A phenylalanine on a helix of PqqD, a bacterial peptide chaperone in pyrroloquinoline quinone biosynthesis, offers an aromatic surface at the site this nanobody faces.

Target: MPVTAAAIPRLHPKARLQRDEVRGREVLLYPEGLVGLNATGAAIVALCDGVRSLADIVATLERRYGASGLERDVAAFLDGLAAKGLVLYGP

Starting nanobody: EVQLVESGGGLVQPGGSLTLSCAASGSISSFNNMAWYRQAPGKKRELVAEIISIGIINYMDSVKGRFTISRDNAKNSVYLQMNSLRAEDTAVYYCAADYGKGFYTDLDHWGQGTLVTVSS

Co-folded model of the target and the binder:
């Protein structure tokens, strides 16, 4: 089911955002592997703090980048990470 | 199979401008992510600017307002307009690209680099 705007994502404790200095990219590192993120993807993960809702995250990104219409893309990204057990949604 | 070729580097005085270009050869598909990185001697490689398929552009703080990234999808090319150059901008600049979807990247393709030297 798609995540709702009120959902409050947080990064699973098994996962950690880390900079790969060799390749110059951000990675989301967990026991089974890693996921490479562009700078914007890393920014989204950094905002998954268990306090900000999806709506809050989207508003922050839209202000930061001067963009609109990001909710669908961000929601799909977070649902993808949740399917891997890397993001959890709270009340 | 795909090669990225940077051009436009050189020696420039502080306050000057340069335009870096990066063209892909051997590819028939537009990249989803295109970016410029730089590496100064003794420093880690750092993202300068990126442009991703959904239209988001990101700049490092120290270059915001001075550098502009743009792309030409028909030519599978990315550009970096560098204005108001400073000595601390001296580095080898690398073009990078990949077909990562959305917010993912593998940074599978890199150019060989072009040297930018900002010196009085």
């Amino acid at each position: 089911m798609p995540v709702t705007a009120a959902a409050i994502p947080r990064l699973h404790p098994k996962a950690r955002l880390q900079r790969d200095e060799v390749r110059g990219r951000e990675v989301l590192l967990y026991p089974e592997g890693l996921v490479g993120l562009n700078a914007t993807g890393a920014a989204i993960v950094a905002l998954c703090d268990g306090v900000r809702s999806l709506a809050d995250i989207v508003a922050t990104l839209e202000r930061r980048y001067g963009a609109s219409g990001l909710e669908r893309d961000v929601a799909a990204f977070l649902d993808g990470l949740a399917a891997k057990g890397l993001v959890l949604y709270g009340p | 199979e795909v090669q990225l070729v940077e051009s436009g580097g050189g020696l420039v005085q502080p306050g000057g401008s340069l335009t870096l270009s990066c063209a892909a050869s051997g590819s028939i598909s537009s990249f989803n992510n295109m970016a410029w990185y730089r590496q100064a001697p003794g420093k880690k490689r750092e993202l300068v600017a990126e442009i991703i398929s959904i239209g988001i552009i990101n700049y490092m703080d120290s270059v915001k307002g001075r550098f502009t990234i743009s792309r030409d999808n028909a030519k599978n090319s990315v550009y970096l307009q560098m204005n108001s150059l400073r000595a601390e901008d001296t580095a080898v600049y690398y073009c990078a690209a990949d077909y990562g979807k959305g917010f993912y990247t593998d940074l599978d393709h890199w150019g060989q680099g072009t040297l930018v030297t900002v010196s009085s």

Nothing here has been assayed: the structures and all effects on binding are a model's predictions. Numbering runs sequentially along each chain, and each round edits the running best.

Problem: What does Y104F+T105G+L107F do in the binder's CDR3 loop?

Solution: It ranks better and becomes the running best. Binder F104 keeps tyrosine's contacts with target V35, L37, F77 and L81, a greasy patch that plausibly has no use for a hydroxyl. G105 gives up threonine's packing and shifts a backbone hydrogen bond from target R25 to L37, while residue 107 moves from target R25 to N38. No swap can take sole credit.

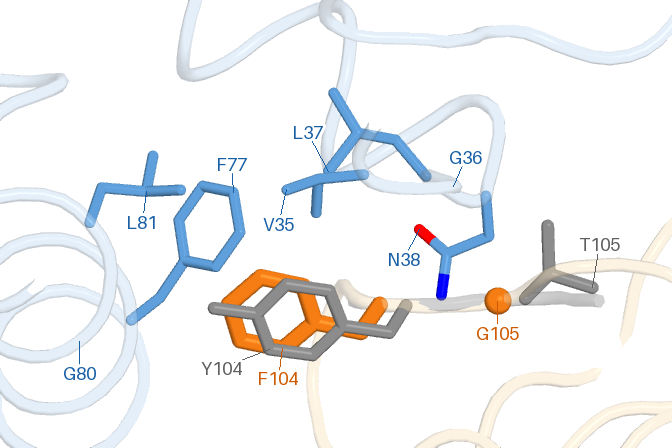
Y104F+T105G near target L37, F77 and L81, with old side chains gray, new ones orange and target residues blue. Dashes in these pictures mark polar contacts in a single prediction; some don't hold up in repeat predictions, and the text doesn't count them.

Problem: How does E50Q+G105T+D106W, spanning CDR2 and CDR3, fare?

Solution: It ranks far worse, and the model cannot place it reliably. Binder E50 had hydrogen-bonded to target A39 and T40, and the D106 backbone to target R25. The starting design accommodates T105, so suspicion leans toward the other swaps.

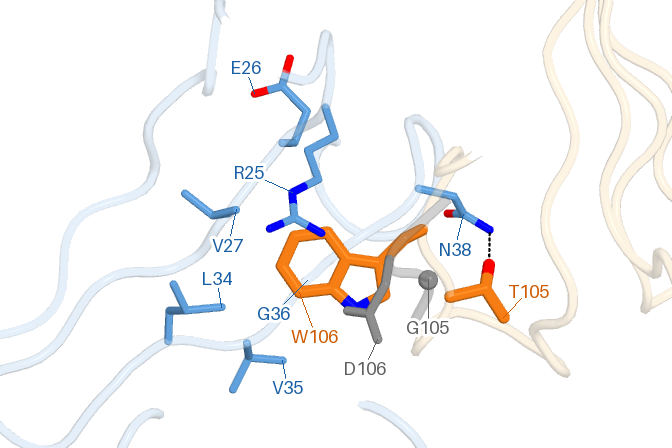
G105T+D106W near target R25, G36 and N38.

Problem: What follows from F104M alone?

Solution: Binding is less likely, by the model. Methionine still reaches target V35 and F77 but loses L37 and L81, suggesting that a broad ring covers this patch better than a slender chain.

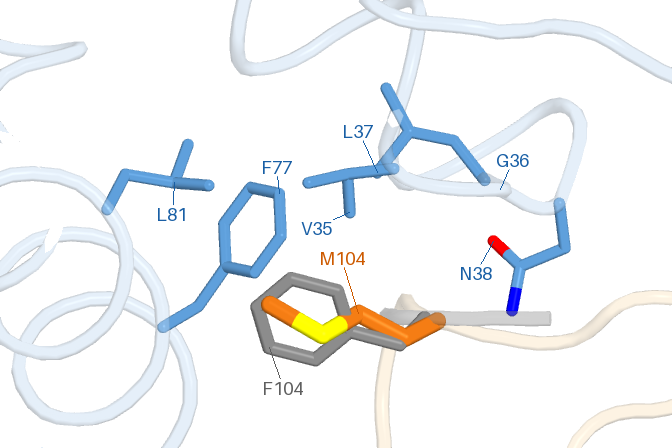
F104M beside target V35, L37, F77 and L81.

Problem: Where does I52L+F103L+D106E land?

Solution: It ranks far worse, with no dependable pose. Binder I52 had rested on target N38 and T40, and F103 had nestled among target T40, G41, I44, D73, V74 and F77. Leucine may underfill that pocket between helices, though the accompanying swaps could contribute.

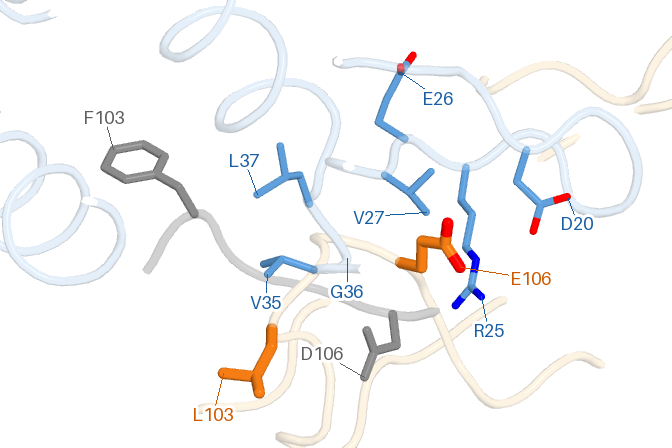
F103L+D106E laid onto the earlier pose, near target R25, V35 and L37.

Problem: What is the effect of Y99R in CDR3?

Solution: The design is more likely to bind, by the model, and R99 is carried forward. Neither side chain makes lasting contact with the target, so the contacts do not explain the gain.

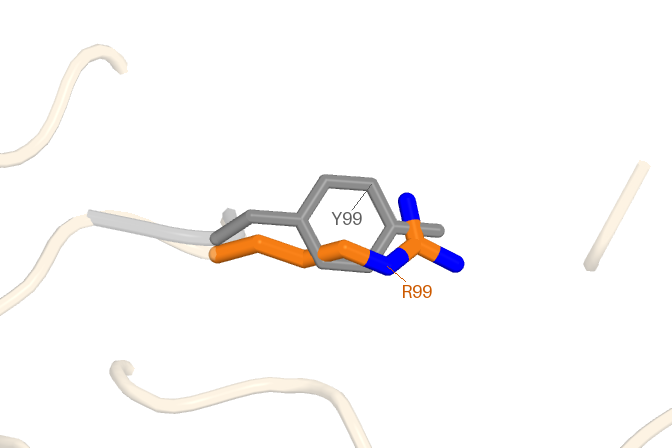
Y99R, with no target residue close enough to draw.

Problem: How does CDR3 respond to G102A+F103E+G105R?

Solution: The variant ranks far worse and finds no convincing placement. All three original residues had made backbone hydrogen bonds along target G36 to N38. Putting a charge into the largely nonpolar pocket that held binder F103 is one likely cost.

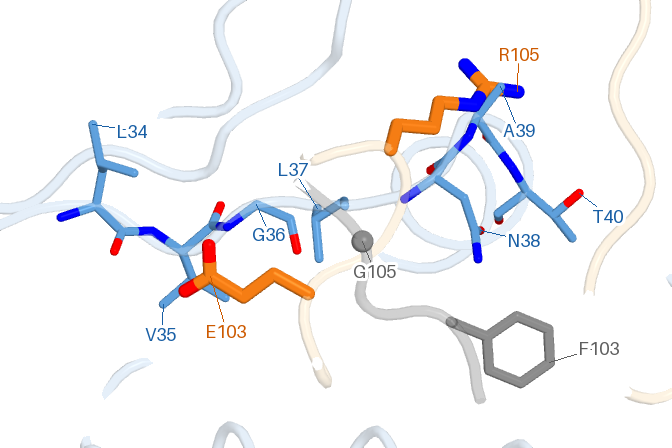
F103E+G105R laid onto the earlier pose, near target G36, L37 and N38.

Problem: What happens with I54L+I57V in CDR2 together with G105Y?

Solution: It ranks about the same, so the running best stands. Binder L54 still meets target D73, and V57 still grazes target Y65. Y105 keeps the backbone bond to target G36 and lies against R25, G36 and L37. Binder E50 gains a salt bridge to target R25 but loses its bonds to T40, so gains and losses may cancel.

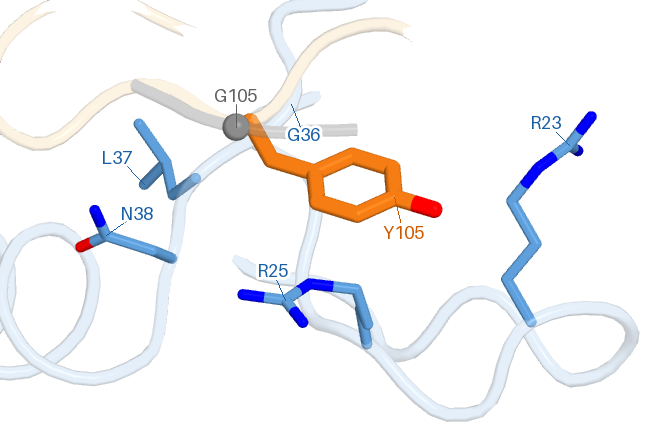
G105Y beside target R25, G36 and L37.

Problem: What does the model make of G102Y+F103Q+D106V?

Solution: It finds binding far less likely and settles on no pose. Polar glutamine is probably a poor substitute for the binder's F103 ring, and tyrosine may crowd the loop where G102 bonds to target N38. These effects cannot be separated.

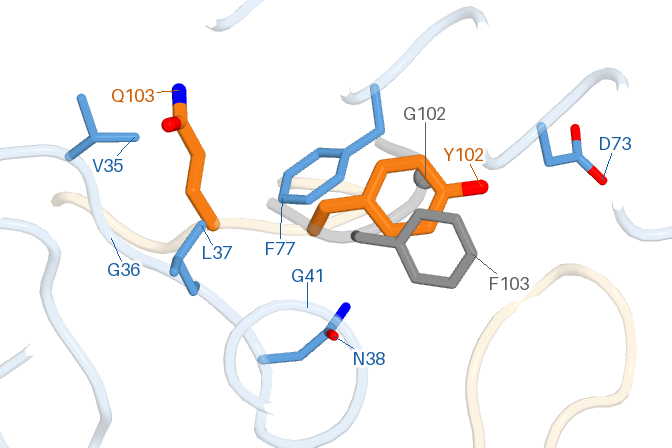
G102Y+F103Q laid onto the earlier pose, near target N38, D73 and F77.

Problem: How does N33T+G105S+F107L, which reaches into CDR1, compare?

Solution: It ranks better and takes over as the running best. Binder T33 hydrogen-bonds to target N38, which N33 only brushed. S105 packs against target L37 and N38 and regains the backbone bond to R25, where binder L107 also settles again. Binder N58 gains hydrogen bonds to target T40 and Y65 as binder E50 loses its own to T40. This rearranged polar network may explain the gain.

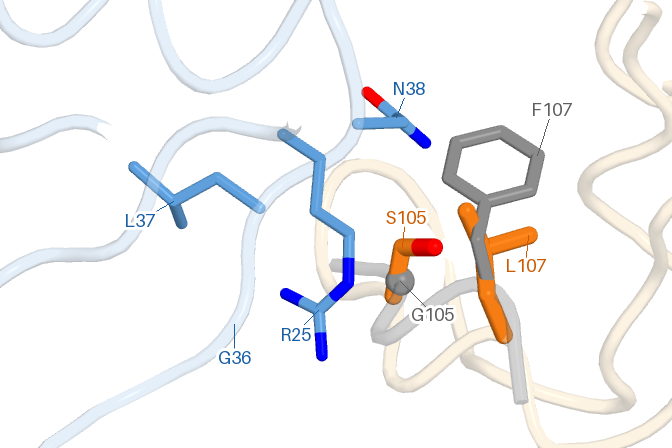
G105S+F107L near target R25, L37 and N38.

Problem: What does I57L change in CDR2?

Solution: The ranking stays about level, and the swap is not kept. Either isomer merely skims target Y65, which may be why its shape matters little.

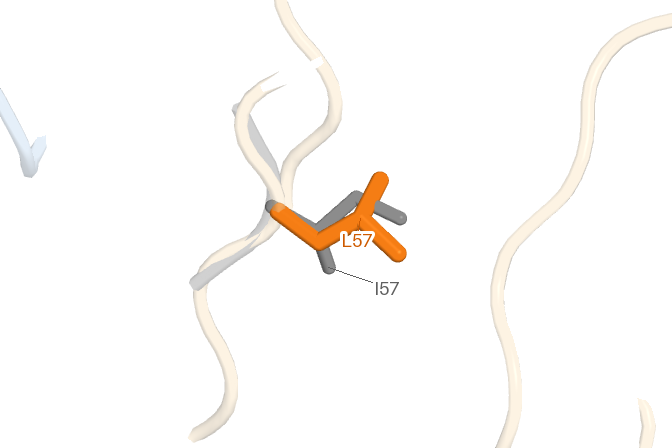
I57L, with no target residue near enough to show.

Problem: What comes of E50V+I56Y+D106Y?

Solution: It ranks far worse, leaving the pose uncertain. Valine cannot reproduce binder E50's hydrogen bond to the target A39 backbone, and tyrosine may be too bulky where I56 fits against target T40, Y65 and L70. Binder D106 had little direct contact, but could influence loop shape.

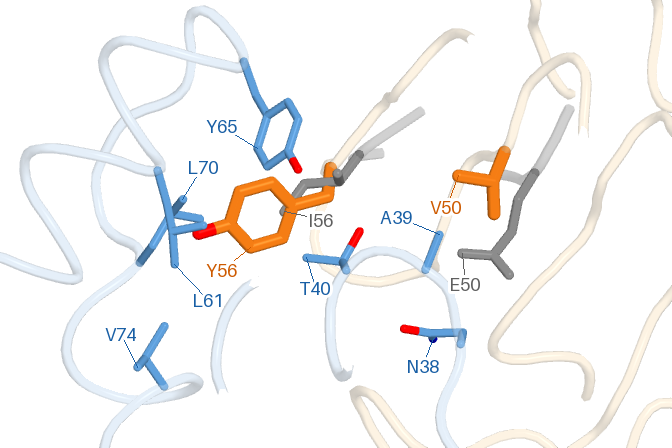
E50V+I56Y near target A39, T40, Y65 and L70.

Problem: How does L107Y do on its own?

Solution: By the model, it is less likely to bind. Leucine had leaned on target R25, whereas tyrosine only grazes R23 and R25, and binder S105 loses its backbone bond to R25. Leucine seems to support this arrangement better, although round 1 shows that a ring here can be part of an improvement.

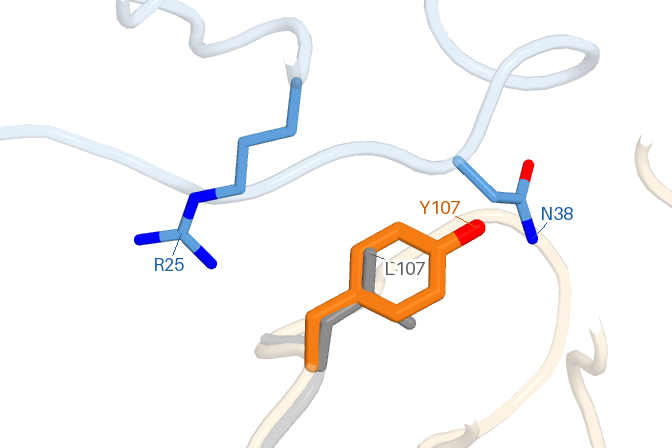
L107Y near target R25 and N38.

Problem: What about the consecutive swaps F103P+F104Y+S105R?

Solution: They rank far worse, and no trustworthy complex emerges. Proline removes both the aromatic ring and the backbone NH at a position that had paired with target N38. Y104 is accommodated in the starting design, making it the weakest suspect.

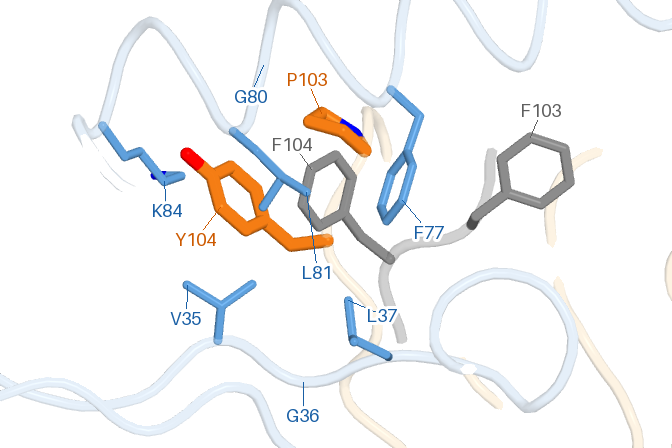
F103P+F104Y laid onto the earlier pose, near target L37, F77 and L81.

Problem: Where does T33I+N58L+L107G, with a swap in each CDR, rank?

Solution: It ranks far worse. Binder I33 and L58 still touch the target, but their nonpolar side chains cannot keep the hydrogen bonds to target N38, T40 and Y65. G107 has no side chain to rest on target R25. Any of these losses could matter.

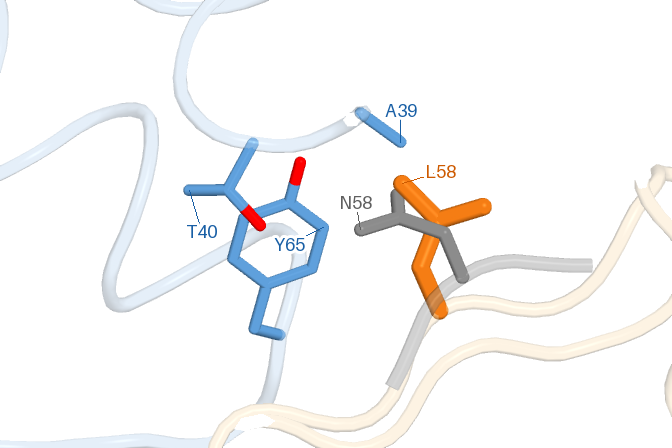
N58L beside target A39, T40 and Y65.

Problem: What results from N58Y+G102N+F104L?

Solution: The design ranks worse. Binder N102 preserves the backbone bond to target N38, but Y58 drops the hydrogen bonds to target T40 and Y65. L104 retains only target F77 from the greasy patch, echoing methionine's reduced coverage.

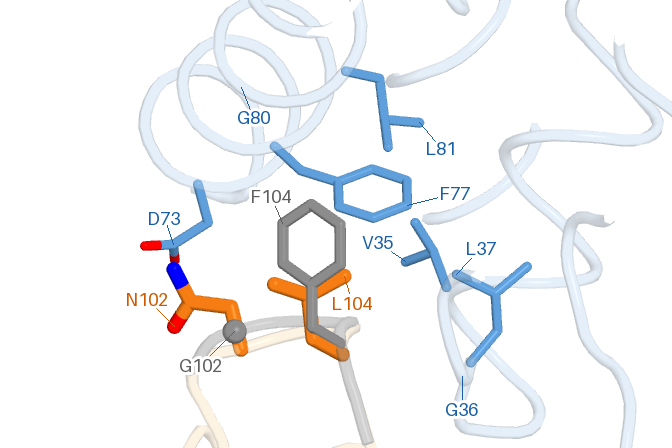
G102N+F104L near target V35, L37, F77 and L81.

Problem: How does F103H+F104N+S105Q turn out?

Solution: It is far less likely to bind, by the model, which cannot position it with confidence. Both binder phenylalanines give way to more polar residues, presumably ill suited to the nonpolar surfaces around target F77.

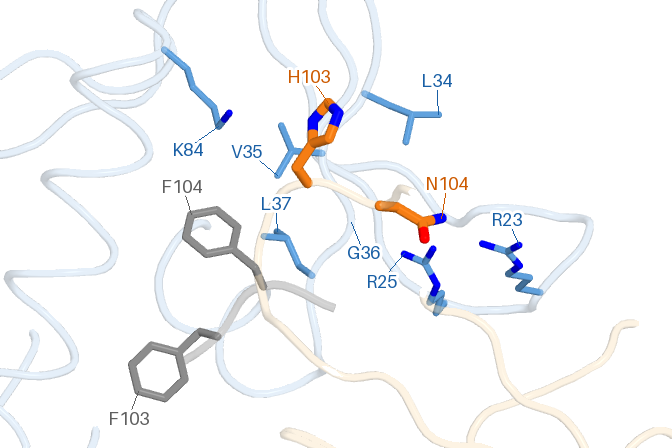
F103H+F104N laid onto the earlier pose, near target V35, G36 and L37.

The overall best comes from round 9. It carries N33T+Y99R+Y104F+T105S and ranks far better than the start.

Final nanobody: EVQLVESGGGLVQPGGSLTLSCAASGSISSFNTMAWYRQAPGKKRELVAEIISIGIINYMDSVKGRFTISRDNAKNSVYLQMNSLRAEDTAVYYCAADRGKGFFSDLDHWGQGTLVTVSS

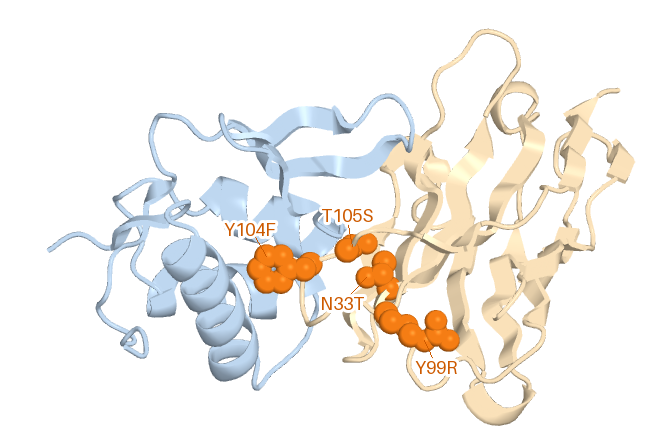
The final complex, with the target pale blue, the binder pale orange and side chains that differ from the start as orange spheres.

The predictions favor a CDR3 with F103 between the target's helices and F104 spread over target V35, L37, F77, G80 and L81. Backbone hydrogen bonds from binder 102, 103 and 105 tie the loop to target G36 and N38. Position 105 accepts several sizes, with serine in the best design alongside L107 against target R25. Arginine is favored over tyrosine at 99, for reasons the contacts leave open.

Around this core, the predictions favor hydrogen-bonding side chains at binder T33, E50 and N58, and aliphatic packing from I52 and I56. They disfavor replacing either central ring with an aliphatic or polar side chain, making the hydrogen-bonding positions greasy, or putting tyrosine at 107. Every variant altering binder E50, F103 or D106 loses its reliable pose, but always alongside other swaps, so the importance of each remains an inference.